Engineer: The surface this nanobody covers is a mostly helical patch on large ribosomal subunit protein uL10 from Fusobacteriaceae.

The target sequence is: MATQLKKELVAELVEKISKAQSIVLVDYQGLKVNQETELRKQMRENGAEYLVAKNRLFKIALAEAGIADKFDDLLEGTTAFAFGYADPVTPAKVVYDVEAAQAKANAKAKKTIFTIKGGVLTGKRVEASEVVALAKLPSREQLLSMVLNGMLGPVRKLAYATVAIAEKKEAAAE

The starting nanobody is: DVQLQASGGGSVQAGGSLRLSCVASQNILNAYSMGWYRQVPGSQRERVALIVLDMTDYAGSVEGRFTISRDNAKNSIYLQMNNLKPEDSAVYYCRADSSRSYWGQGTQVTVSS

Predicted complex (target, then binder):
Amino acid sequence: MATQLKKELVAELVEKISKAQSIVLVDYQGLKVNQETELRKQMRENGAEYLVAKNRLFKIALAEAGIADKFDDLLEGTTAFAFGYADPVTPAKVVYDVEAAQAKANAKAKKTIFTIKGGVLTGKRVEASEVVALAKLPSREQLLSMVLNGMLGPVRKLAYATVAIAEKKEAAAE
Amino acid sequence: DVQLQASGGGSVQAGGSLRLSCVASQNILNAYSMGWYRQVPGSQRERVALIVLDMTDYAGSVEGRFTISRDNAKNSIYLQMNNLKPEDSAVYYCRADSSRSYWGQGTQVTVSS
């Protein structure tokens, strides 16, 4: 039987999942306290949020938010979640850059895990490689300019997905 | 409009040093990531240095020779480049990422043998 506290935590997660334009799932093994504090601050200041939640609660919340994809393989071990509320790309960019910096530190001293597992974009599961590609995209304005100028190729597919998320959010806000 | 203005480029002999500066025209102290990129004609820009939160990262080709730093009071980032090599010759660009991404206009670095 789920406790009332667990029901409240799931409801909070459902609200966050429903508001988010994107979610990045991160496999993590503790940042230093000051780094984690700064990460949470930078996420918040840029219209995003970084938090740790129990995998089982997040799985329930994904289902309740209407996301049909399965996440069992990603929701193992220690998982942190980066929600992009104002912009679908910011959480991916921040996490990608942190992952790169942590990989360097791991090579020198001790292993610290902070790696992209996958994500949610446009209400659908995306793989870690797709999150990395999202993190490497030009600004939203640059992507729109490339589409308007008729540029075609691999970047167009990712740019179209990003624009579609923004258009759906604008339509929903009406 | 926010602009990043990169400066400090120039010509130097191999083994020499240069310090690049990048100053923002407006407050972008909430940028979560700042970095330096370089581009030679005919190639894509490549990132050579990054600050994210309080962490730094460098391209392998510049590791140990380049140092990125940030001065929030001056709204600036810097790239100290030591032991320069001819292959470091490029146009250097600074970049800042917040809810929007901003690029500087670049500064030329030329290293002669």

How do they meet?

Analyst: The binder's CDR1 lies against target Gln42, Asn46 and Val94. CDR2 spans target Asn34 to Gln42 and Asp97 to Lys104, while CDR3 reaches target Asn46 and Lys93. Numbering is sequential along each chain, not by an antibody scheme. All structures and outcomes here come from computation, not measurement.

Engineer: What does S101E do in the binder's CDR3?

Analyst: S101E is predicted to be advantageous and becomes the running best. Binder Ser101 only grazes target Lys93, and the glutamate makes similarly faint contact with target Lys93 and Ser139. A negative charge near the lysine may help, but such light contacts do not establish the reason.

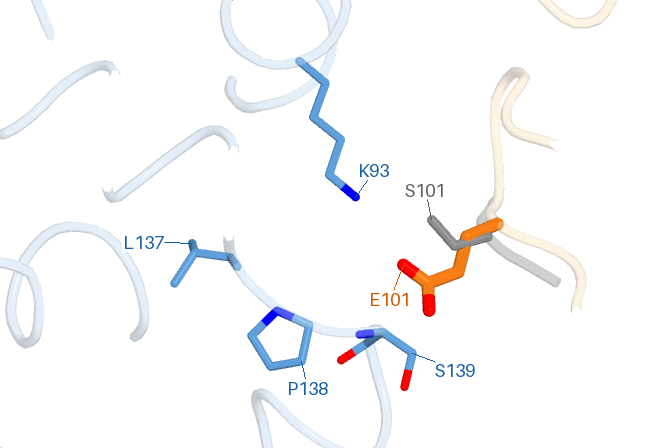
S101E, with the old side chain in gray, the new one in orange, and target Lys93, Leu137, Pro138 and Ser139 in blue. Only one of the repeated predictions is pictured each time, with dashes for its possible hydrogen bonds; the description keeps to bonds found in a majority of the models.

Engineer: And L50R, in CDR2?

Analyst: L50R ranks higher and is carried forward. Leucine merely rests against target Asp97, whereas arginine forms a salt bridge with it, probably a better match for an acidic group. Binder Tyr32 also gains a hydrogen bond to that aspartate, while binder Ser33 and Arg47 lose their links to it.

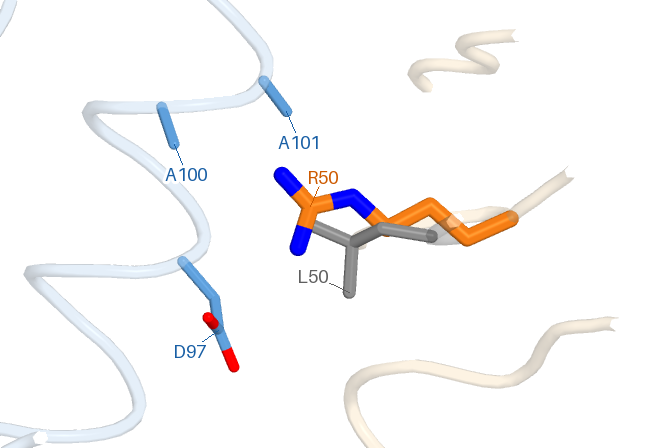
L50R beside target Asp97, Ala100 and Ala101.

Engineer: How does L53F fare in the same loop?

Analyst: L53F is inferior by the score, so leucine stays. Binder Leu53 nestles against target Glu38, Leu39 and Val98. Phenylalanine keeps those neighbors and adds target Gln42, but binder Leu29 loses its backbone hydrogen bond to Gln42, and binder Val52 comes away from target Asp97. The larger ring may displace its surroundings, outweighing a salt bridge gained between binder Asp97 and target Lys93.

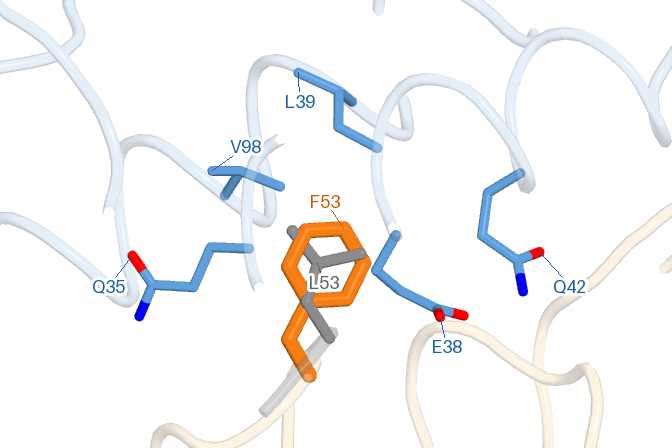
L53F among target Gln35, Glu38, Leu39, Gln42 and Val98.

Engineer: What about a smaller side chain there, L53V?

Analyst: L53V is strongly disfavored by the calculation. Valine retains target Glu38 but loses Leu39 and Val98. The pose shifts, and hydrogen bonds to target Gln35 and Gln42 disappear. Valine seems too short to reach the hydrophobic spot that leucine fills.

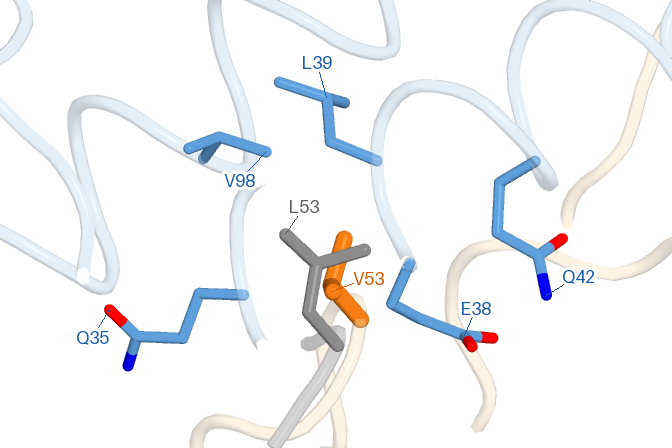
L53V with target Gln35, Glu38, Leu39, Gln42 and Val98.

Engineer: What happens with Y32M/L53A, across CDR1 and CDR2?

Analyst: Y32M/L53A ranks far lower than the running best. The mutant cannot be placed reliably on the target, so its contacts are unknown. It removes the tyrosine that lies against target Gln42, Val94 and Asp97, along with the leucine that reaches target Leu39 and Val98. Either loss could matter, and their effects cannot be separated here.

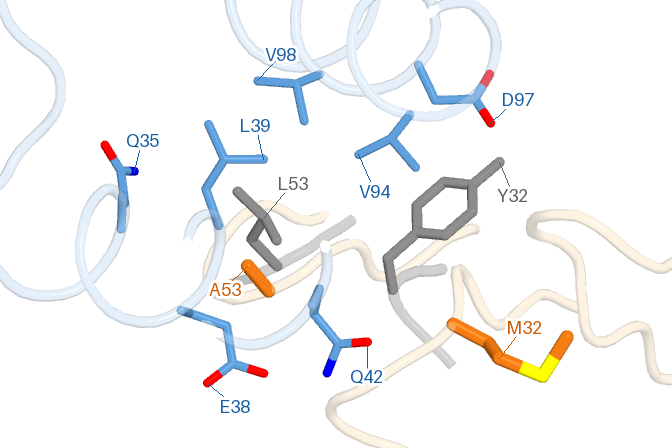
Y32M/L53A laid onto the earlier design's pose, with target Glu38, Leu39, Gln42, Val94, Asp97 and Val98.

Engineer: And the charge reversal D54K, in CDR2?

Analyst: D54K is predicted to diminish binding greatly. Binder Asp54 hydrogen-bonds to target Asn34 and Gln35, while lysine simply leans on target Asn34 and Glu38. A short carboxylate can accept hydrogen bonds that lysine's amine cannot, and lying beside a glutamate apparently does not compensate.

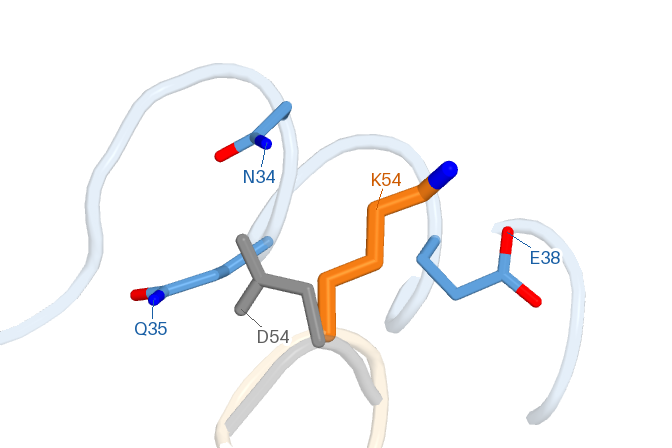
D54K next to target Asn34, Gln35 and Glu38.

Engineer: How does V52S compare?

Analyst: V52S is far inferior by the score. In the running best, this CDR2 valine sits against target Asp97, Val98 and Ala101. No dependable arrangement emerges for the serine mutant. My inference is that a small polar group covers this largely nonpolar stretch of helix poorly.

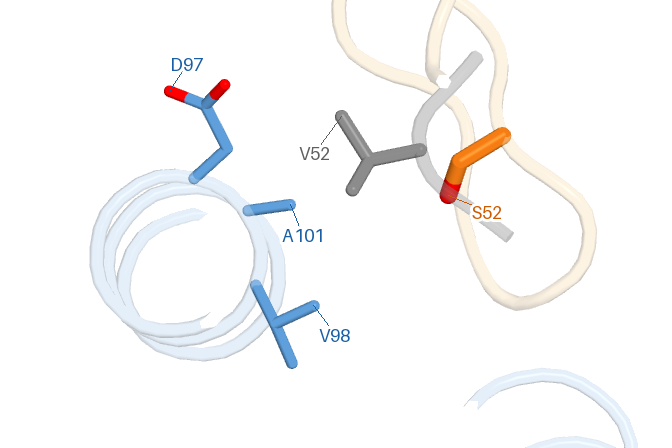
V52S superimposed on the earlier design's pose, with target Asp97, Val98 and Ala101.

Engineer: What does Y32F do in CDR1?

Analyst: Y32F is predicted to be damaging. Phenylalanine keeps the backbone hydrogen bond to target Gln42, still lies against Gln42 and Val94, and now touches target Lys93. However, both the hydrogen bond and the packing with target Asp97 are gone, which suggests that the tyrosine's hydroxyl contributes.

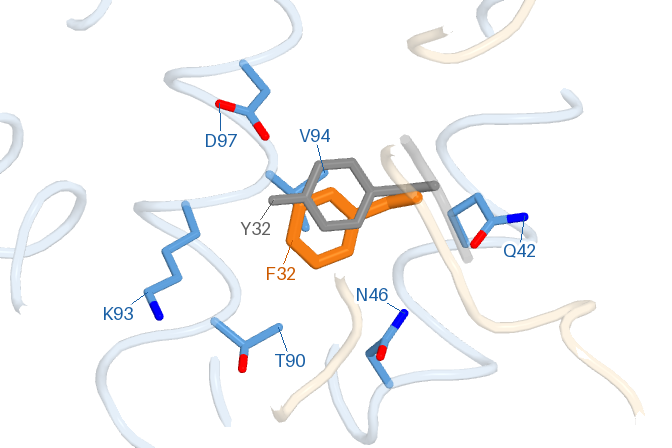
Y32F amid target Gln42, Asn46, Thr90, Lys93, Val94 and Asp97.

Engineer: What about L53V/M55W, both in CDR2?

Analyst: The calculation heavily disfavors L53V/M55W. Binder Leu53 normally meets target Glu38, Leu39 and Val98, and binder Met55 meets target Ala101 and Gln102, but the mutant's placement is too uncertain to read. L53V alone already ranks far lower, so the tryptophan's own effect is unclear.

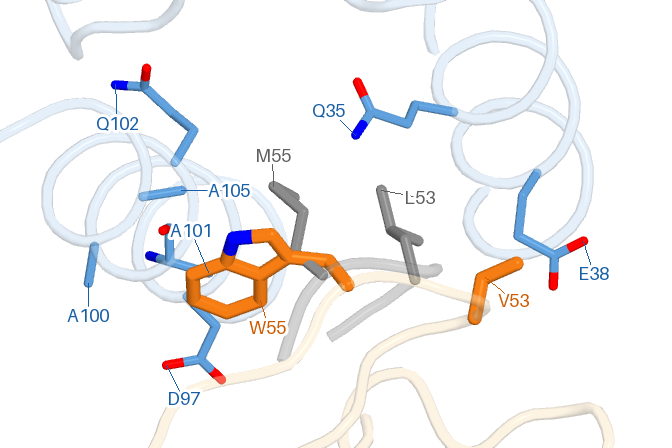
L53V/M55W overlaid on the earlier design's pose, with target Gln35, Glu38, Ala101, Gln102 and Ala105.

Engineer: And L53K?

Analyst: L53K ranks much lower, and the model settles on no trustworthy complex. Lysine might seem a partner for target Glu38, but the leucine it replaces also covers target Leu39 and Val98. Putting a charge against those nonpolar groups is probably costly.

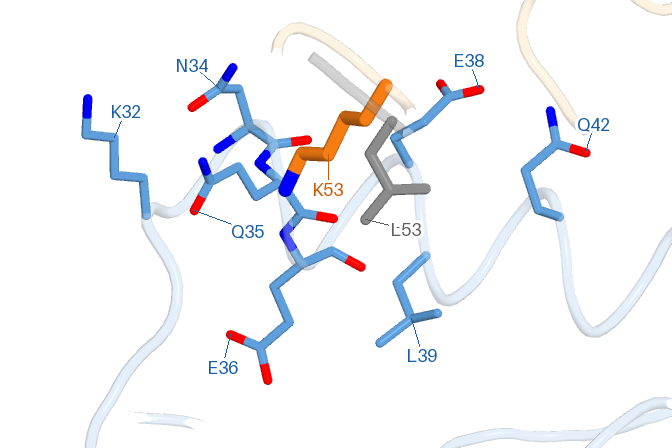
L53K set onto the earlier design's pose, near target Asn34, Gln35, Glu38, Leu39 and Gln42.

Engineer: How does Y32N come out?

Analyst: Y32N is disfavored by the calculation. Asparagine still hydrogen-bonds to target Asp97 and touches target Val94, but it loses the tyrosine's contacts with target Gln42. Backbone hydrogen bonds from binder Leu29 to target Gln42 and from binder Tyr58 to target Lys104 also go. Taken with Y32F, this suggests the site wants both a broad ring and a polar tip.

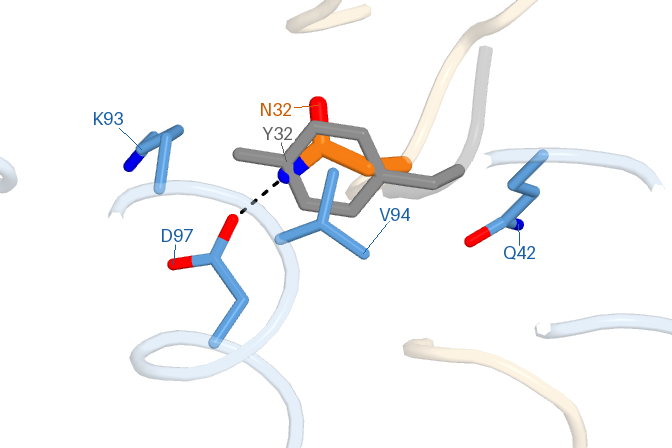
Y32N with target Gln42, Lys93, Val94 and Asp97.

Engineer: What is the result for M55H?

Analyst: M55H is predicted to be severely damaging. The binder's methionine lies along target Ala101 and Gln102, whereas the histidine mutant has no credible docked position. A flexible, nonpolar chain may follow this helix better than a rigid, polar ring. The running best still carries only S101E/L50R.

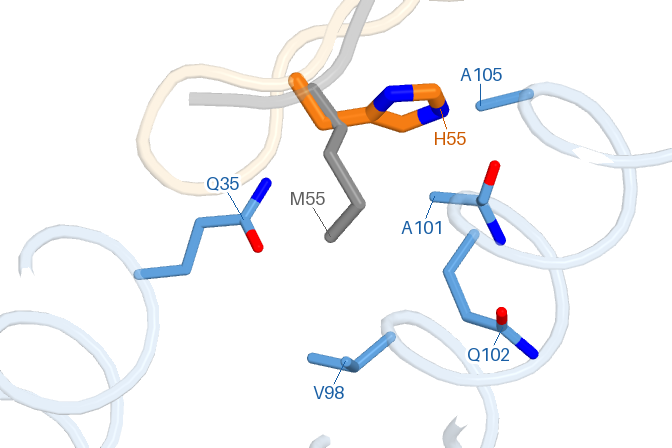
M55H laid onto the earlier design's pose, with target Gln35, Val98, Ala101, Gln102 and Ala105.

Engineer: What about L29S, in CDR1?

Analyst: L29S is superior by the score and joins the running best. Leucine and serine make the same backbone hydrogen bond to target Gln42, so the contacts do not explain the gain. A polar residue may simply suit a position where leucine has no packing partner on the target.

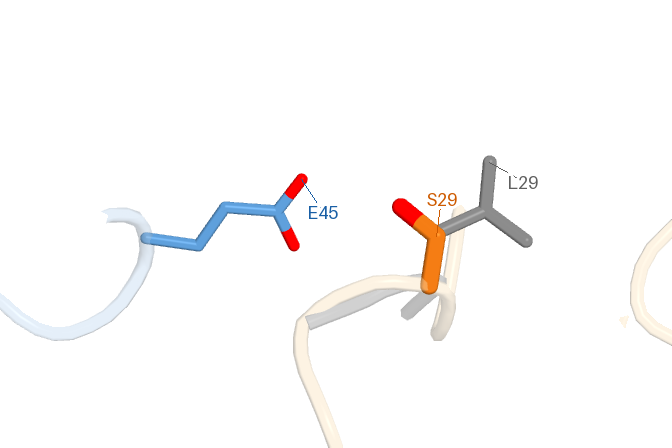
L29S shown with target Glu45.

Engineer: And S29N/A31V, in that loop too?

Analyst: S29N/A31V is predicted to boost binding, and both mutations are kept. Binder Asn29 preserves the backbone hydrogen bond to target Gln42 and adds one to target Lys41. Binder Val31, like the alanine before it, only brushes target Gln42. Nearby, binder Tyr32 gains a hydrogen bond to target Lys93. The loop may sit more snugly, but neither mutation can be credited alone.

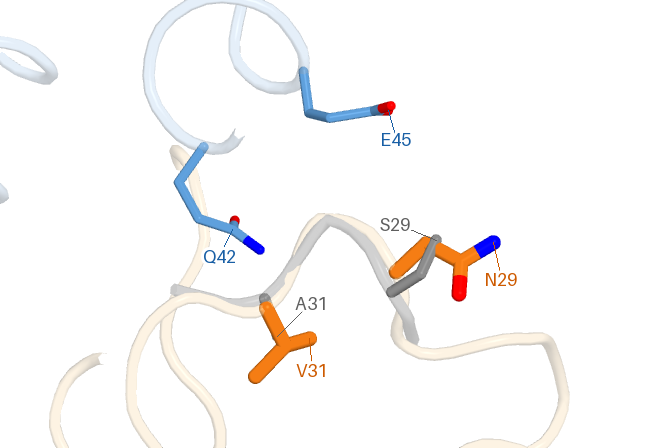
S29N/A31V beside target Gln42 and Glu45.

Engineer: What does D54T do in CDR2?

Analyst: D54T is predicted to be tolerated, ranking about level with the running best, which keeps its aspartate. Threonine gives up the hydrogen bonds to target Asn34 and Gln35 and rests against target Glu38 instead. Those bonds therefore look replaceable, and the trouble with D54K may lie more in lysine's length or positive charge.

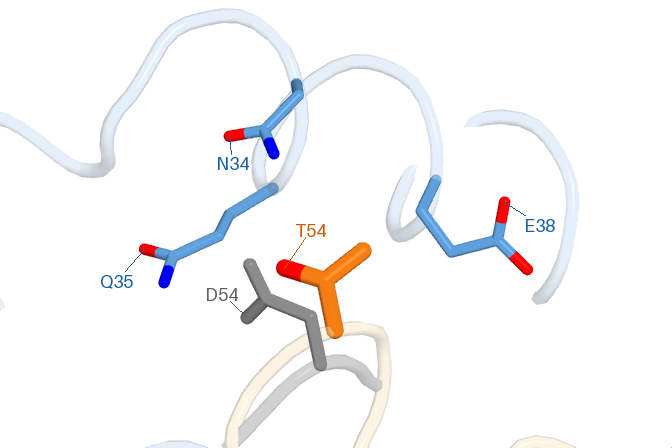
D54T next to target Asn34, Gln35 and Glu38.

Engineer: Which design is best overall?

Analyst: The one carrying L29N/A31V/L50R/S101E relative to the start. It ranks far higher than the starting nanobody, and its interface is predicted with confidence.

Its sequence is: DVQLQASGGGSVQAGGSLRLSCVASQNINNVYSMGWYRQVPGSQRERVARIVLDMTDYAGSVEGRFTISRDNAKNSIYLQMNNLKPEDSAVYYCRADSSREYWGQGTQVTVSS

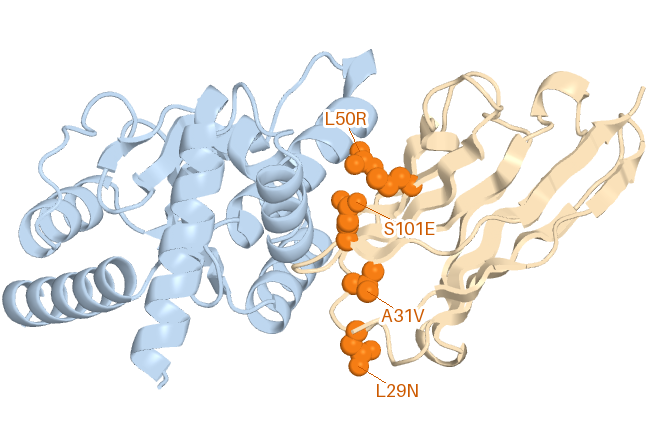
The whole final complex, with the target in pale blue, the binder in pale orange, and side chains that differ from the start as orange spheres.

Engineer: So what does this target want from a binder?

Analyst: The predictions favor a closely fitted nonpolar center in CDR2: binder Val52 on target Val98 and Ala101, binder Leu53 on target Leu39 and Val98, and binder Met55 on target Ala101 and Gln102. Beside it, they favor arginine at binder position 50 to pair with target Asp97, and tyrosine at 32 to cover target Gln42 and Val94 while hydrogen-bonding to target Lys93 and Asp97.

Elsewhere on the binder, they favor a polar residue at 29, best as asparagine together with valine at 31, plus glutamate at 101 and a short side chain, aspartate or threonine, at 54. They argue against shrinking, enlarging or charging binder Leu53, putting serine at 52, histidine at 55 or lysine at 54, and stripping binder Tyr32 of either its ring or its hydroxyl.